The target was a DUF3293 domain-containing protein from Francisellaceae, possibly a single domain of it: MNKVQSQMCDLYFNTLFEVPVKPNKYPTQFAIITAYNPMNKSLSESENISRNKILEKELKQKYDWIYQINGFDKDTKHKENGFMFNAESLDEACNLGEKYSQDAIYFVIDSILYVSKCSKDLREFIKVGGFLARIC

The starting binder was a 117-residue nanobody (VHH): QLQLVESGGGLVQAGGSMRLSCAASGSLSGYVTGWHRQAPGKQRELVAAILDSVIYYDDSVKGRFTISRDNTKNTVYLQMNSLKVEDTAVYYCARLSLSIEDNLDYWGQGTQVTVSS

A model of the two together, with the target as the first chain:
Amino acid sequence: MNKVQSQMCDLYFNTLFEVPVKPNKYPTQFAIITAYNPMNKSLSESENISRNKILEKELKQKYDWIYQINGFDKDTKHKENGFMFNAESLDEACNLGEKYSQDAIYFVIDSILYVSKCSKDLREFIKVGGFLARIC
Amino acid sequence: QLQLVESGGGLVQAGGSMRLSCAASGSLSGYVTGWHRQAPGKQRELVAAILDSVIYYDDSVKGRFTISRDNTKNTVYLQMNSLKVEDTAVYYCARLSLSIEDNLDYWGQGTQVTVSS
């Protein structure tokens, strides 16, 4: 029996967010992604910054609503810098996450936070909770 | 196993120009390729990077440095103009994988760039 949902639950359900520059308005739906630490393998800060700088440039070429958002686990204090952007679909966001070797991405629809595995055969919205309730 | 060999470093007077080359023994296409530098007593920092048509420059070098890539020669270049003493560092070429399955990041041995006043 595949336990992918149970393996995902603890790490992705504890995440809080920090938004350094708050947008005036949030779109109906958007994605949250990072290029930090592909597949949760710890990389040097310089390597993580390199991947995130390229990701930011790629996002700015395609999207017009992009803001920095940092995720962290309240228990471990592990922090990953990332971006929220007005993705048009789960598949679009997951394809980008796969390109940057992310295990999962977040997707927000009508202020409800979801998480999805990026792998094509494991994509599904799994409800995490209210998005605004996780902003610090 | 990929090898990256930097060349082109040396001593140059402030205001001068220098071109660094990084020759790879394999393909650079599809990877984040670029230049990092480390000045004495400082942490290694990203200078410029390229992925396909996406190019990034650090603000400290924007307008002065140009990264380019020749896929037929598997070579990435850094043209450095209007050099400043603050650009003095060891410059490293890197090819960074986006994929965990091809999770080997490769670094060159570094080439010294010294800018004298």

The site centred on a helical stretch of the target from S46 to Q61, where hydrophobic I54 lay among the charged residues E47, R51, K53 and K57. It also took in the target loop residues P38, M39, K41 and L43, and a segment comprising K99, Y100 and S101. Numbering is sequential along each chain and follows no antibody scheme.

All structures, and the effect of every swap, were inferred from computational predictions and were not measured. Each design was built on and compared with the best one so far, called the reference.

## Design 1: D52N

The binder was modified through D52N, and its predicted affinity fell sharply. D52, in CDR2, had made no steady contact with the target, and the variant could not be placed reliably, so the contacts did not explain the loss.

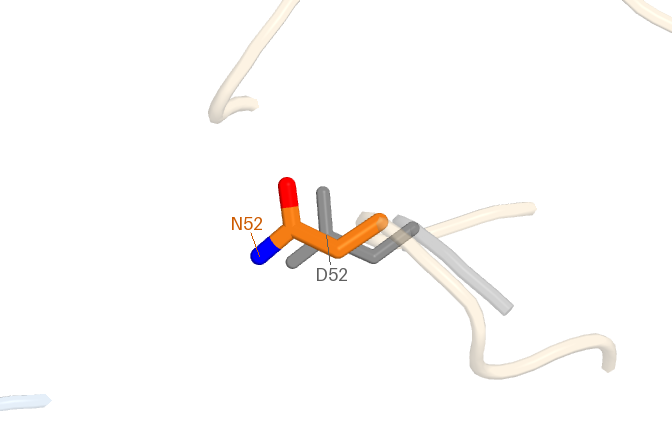
D52N, with the old side chain gray and the new one orange; target residues, blue in the close-ups, were too distant to be drawn here. Throughout, dashed lines are the polar contacts of just the one model drawn; some don't hold up in repeat predictions, and the text doesn't count them.

## Design 2: A49W+D105Y

Introduced into the reference, A49W+D105Y produced a large loss in predicted binding. A49 in CDR2 had rested against target I54, while D105 in CDR3 had formed a salt bridge with target R51, close to the like-charged E47. The variant had no dependable binding mode. Tryptophan may have crowded the helix, and tyrosine could not retain a salt bridge, but neither swap was tested alone.

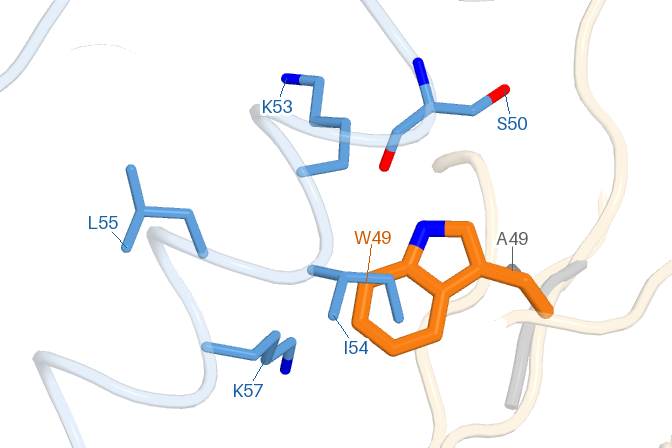
A49W, laid onto the reference pose, with target S50, K53, I54, L55 and K57.

## Design 3: Y56H

The modelled interaction between the target and the Y56H variant suffered. Y56 in CDR2 had lain against target K53, and with histidine the binder's placement became uncertain. The smaller ring probably offered less surface to the hydrocarbon part of the lysine.

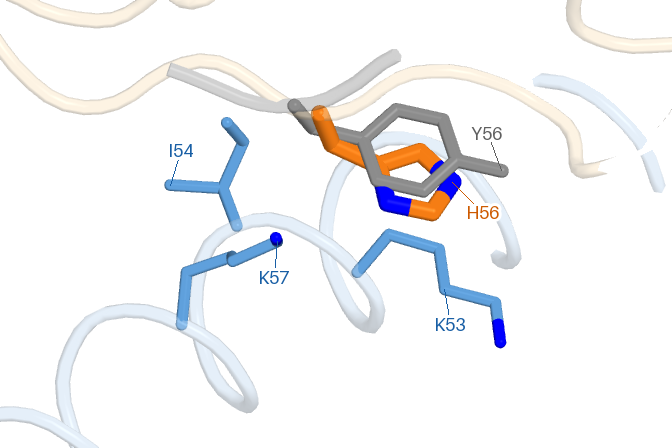
Y56H with target K53, I54 and K57.

## Design 4: S97G

Versus the reference, S97G was predicted to bind far worse. S97 in CDR3 had made a backbone hydrogen bond to target R51, and no convincing complex emerged for the variant. Glycine retains the backbone groups needed for such a bond, so its greater flexibility may instead have unsettled the loop.

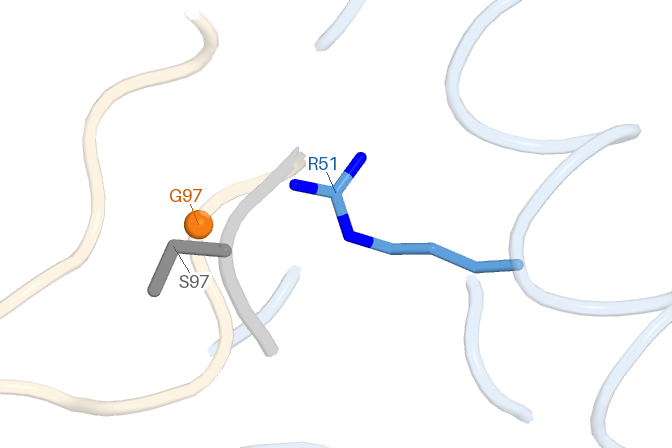
S97G, laid onto the reference pose, with target R51.

## Design 5: L98D

When the binder was altered by L98D, its computed affinity dropped steeply. L98 in CDR3 had nestled against target K99 and Y100 and made a backbone hydrogen bond to S101. The variant's contacts could not be assigned with confidence. Despite the nearby lysine, a short, charged aspartate was presumably a poor substitute for leucine's nonpolar surface.

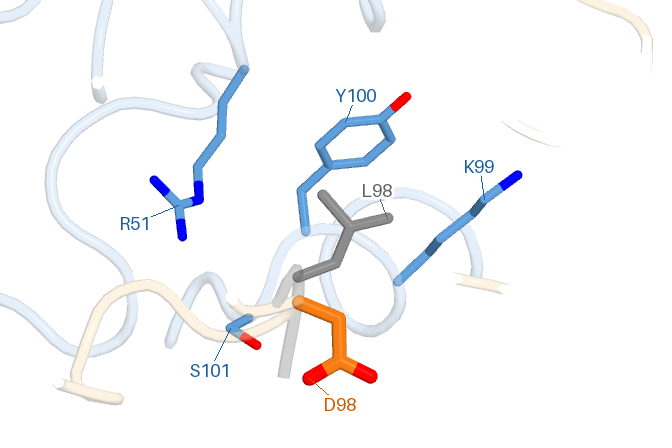
L98D, laid onto the reference pose, with target R51, K99, Y100 and S101.

## Design 6: I100N

Placed in the reference, I100N produced a loss in predicted binding. I100 in CDR3 had leaned on target M39 and K41, with a backbone hydrogen bond to S101. The variant's orientation was unresolved, but a polar amide seemed ill suited to the methionine and the lysine's aliphatic stem.

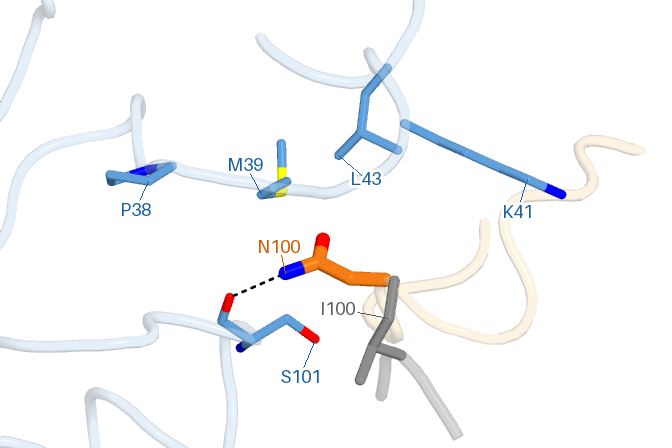
I100N with target P38, M39, K41, L43 and S101.

## Design 7: Y56D

The predicted interaction with the Y56D variant suffered badly, more than with Y56H. The swap removed the CDR2 ring that had met target K53 and left no trustworthy pose. Together, the two designs suggested that this lysine was better served by a broad aromatic surface than by a short side chain of opposite charge.

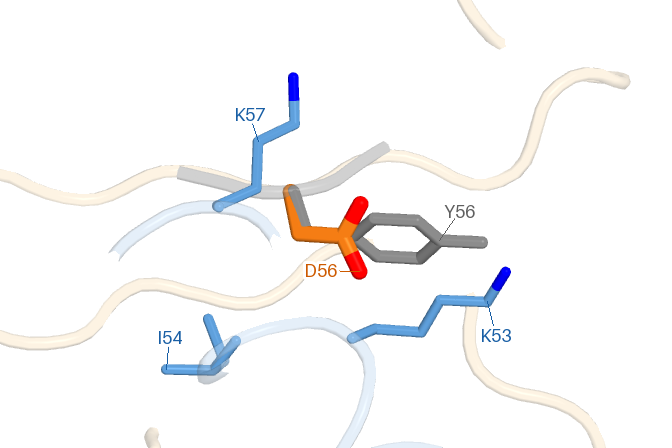
Y56D, laid onto the reference pose, with target K53, I54 and K57.

## Design 8: V32I

Versus the reference, still the starting nanobody, V32I was predicted to bind better. V32 in CDR1 had contacted target I54, and isoleucine kept that contact while also reaching target R51. The extra carbon probably extended the packing along the helix without sacrificing the branched shape. This design became the reference.

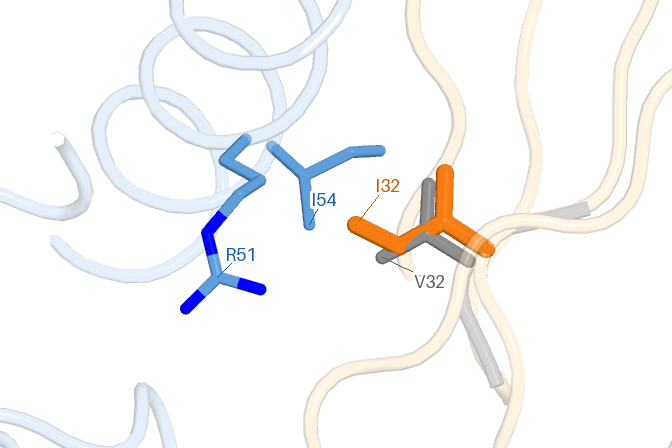
V32I with target R51 and I54.

## Design 9: V54K

The binder was next changed through V54K, and its expected affinity fell greatly. Binder V54, in CDR2, had sat against target I54 and K57, whereas the lysine variant found no well-defined position. A long, positive side chain may have both disrupted the hydrophobic contact and been repelled by target K57.

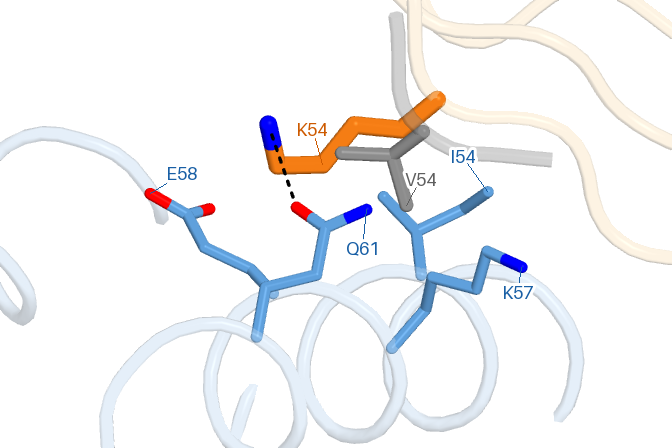
V54K with target I54, K57, E58 and Q61.

## Design 10: N103Y

Introduced into the reference, N103Y produced essentially no net change in predicted binding. At this CDR3 position, asparagine and tyrosine alike only grazed target K41, so the ring apparently found little to engage. The swap was not kept.

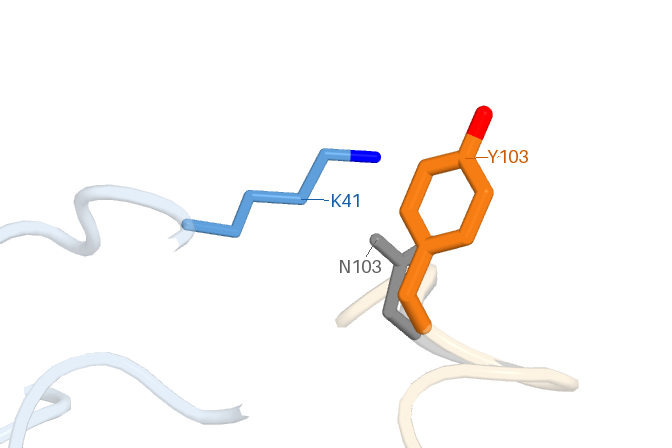
N103Y with target K41.

## Design 11: L96I

The modelled interaction between the target and the L96I variant benefited. L96 in CDR3 had pressed against target E47, while isoleucine only brushed E47, S50 and R51. Nearby, however, binder L98 gained a backbone hydrogen bond to target R51. The benefit may therefore have been indirect, with branching closer to the backbone favoring a better loop conformation. L96I joined V32I in the reference.

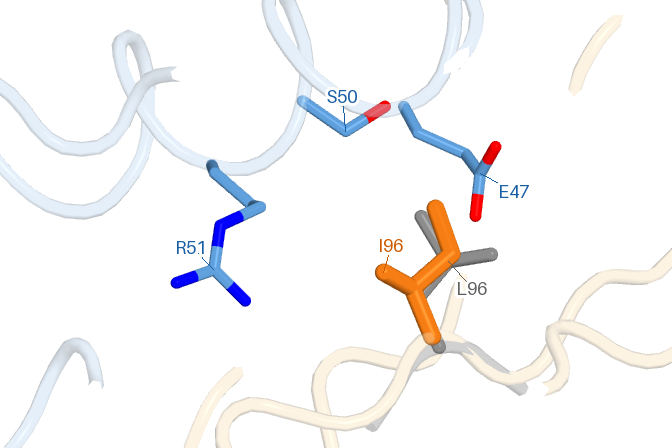
L96I with target E47, S50 and R51.

## Design 12: D105N

Compared with the reference, D105N was computed to bind better. D105 in CDR3 had lain against the like-charged target E47, and its initial salt bridge to target R51 was already absent. Asparagine preserved the E47 contact without the charge, probably relieving repulsion. New packing also appeared between binder H36, L46 and I96 and target S46, I49 and R51, respectively. The swap was carried forward.

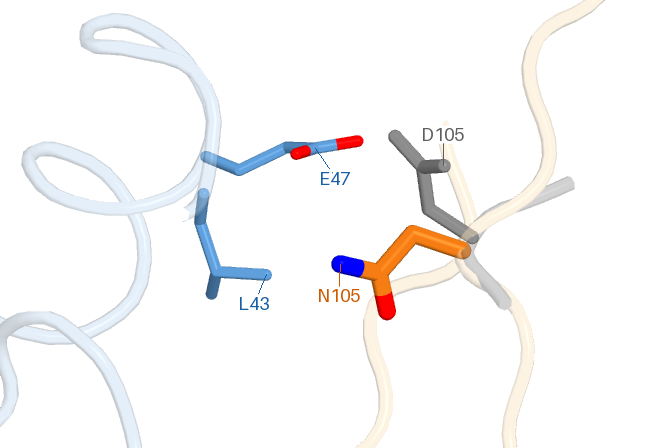
D105N with target L43 and E47.

## Design 13: S99T

The binder was modified through S99T, and its predicted affinity held about steady. Serine and threonine at this CDR3 position both made only marginal contact with target S101, suggesting that the added methyl group had little to do. The reference retained serine.

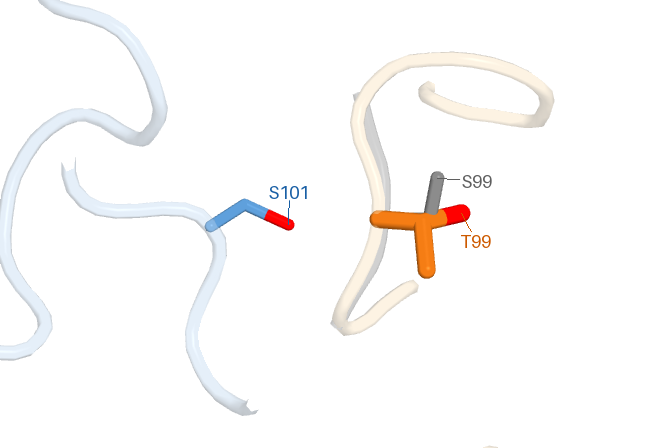
S99T with target S101.

## Design 14: I100P+D102A

Added to the reference, the CDR3 pair I100P+D102A produced a gain in predicted binding. I100 had by then been packed against target P38, M39 and K41, and proline kept the P38 and M39 contacts. D102 had lacked a steady partner, while alanine lightly touched target L43. Proline may have stiffened the loop, and alanine may have suited a nonpolar neighbour, but their contributions could not be separated. Both entered the reference.

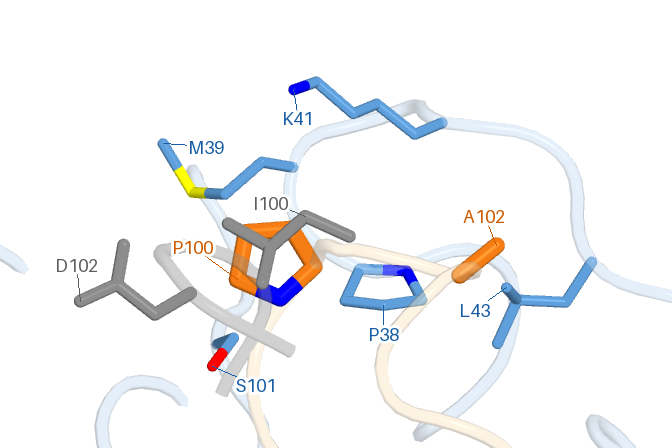
I100P+D102A with target P38, M39, K41, L43 and S101.

## Design 15: S97T

The computed interaction with the S97T variant was largely unaffected. Threonine maintained the backbone hydrogen bond that this CDR3 serine had made to target R51. Read alongside S97G, this suggested that restraining the backbone mattered more here than the exact side chain. The swap was not adopted.

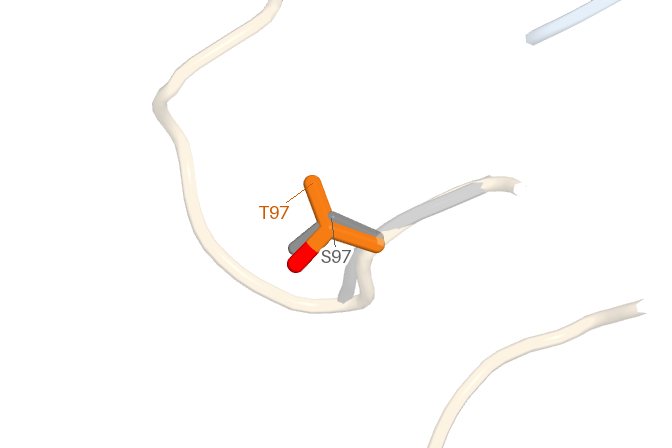
S97T, with no target residue close enough to be drawn.

## The final design and the target's preferences

The best design carried V32I+L96I+I100P+D102A+N105 in its sequence, the last arising from D105N. Its interface was modelled with confidence, and it was predicted to bind far better than the starting nanobody.

Its sequence was: QLQLVESGGGLVQAGGSMRLSCAASGSLSGYITGWHRQAPGKQRELVAAILDSVIYYDDSVKGRFTISRDNTKNTVYLQMNSLKVEDTAVYYCARISLSPEANLNYWGQGTQVTVSS

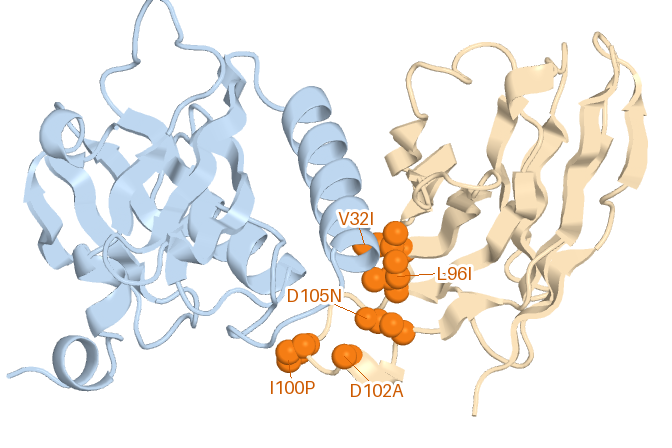
The final complex, with the target pale blue, the binder pale orange and the side chains that differ from the start shown as orange spheres.

The predictions favored a nonpolar patch around target I54, supplied by binder I32, A49, L51 and V54, with aromatic Y56 lying against target K53 and K57. The binder's framework extended this surface: H36 hydrogen-bonded to target S50, L46 met target I49, S50 and K53, and W107 rested on target S46.

In CDR3, they favored branched I96 beside target E47 and R51, serine or threonine at 97, and hydrophobic L98 against target K99 and Y100, with backbone hydrogen bonds securing the loop to target R51 and S101. Binder P100, tested only together with A102, covered target P38 and M39. Neutral N105 hydrogen-bonded to target E47 and was preferred to aspartate.

The predictions disfavored the charged swaps V54K, Y56D and L98D at packing positions, as well as a smaller ring at 56, glycine at 97, asparagine at 100 and the bulky pair A49W+D105Y. They also favored keeping binder D52, even though it had no steady contact with the target.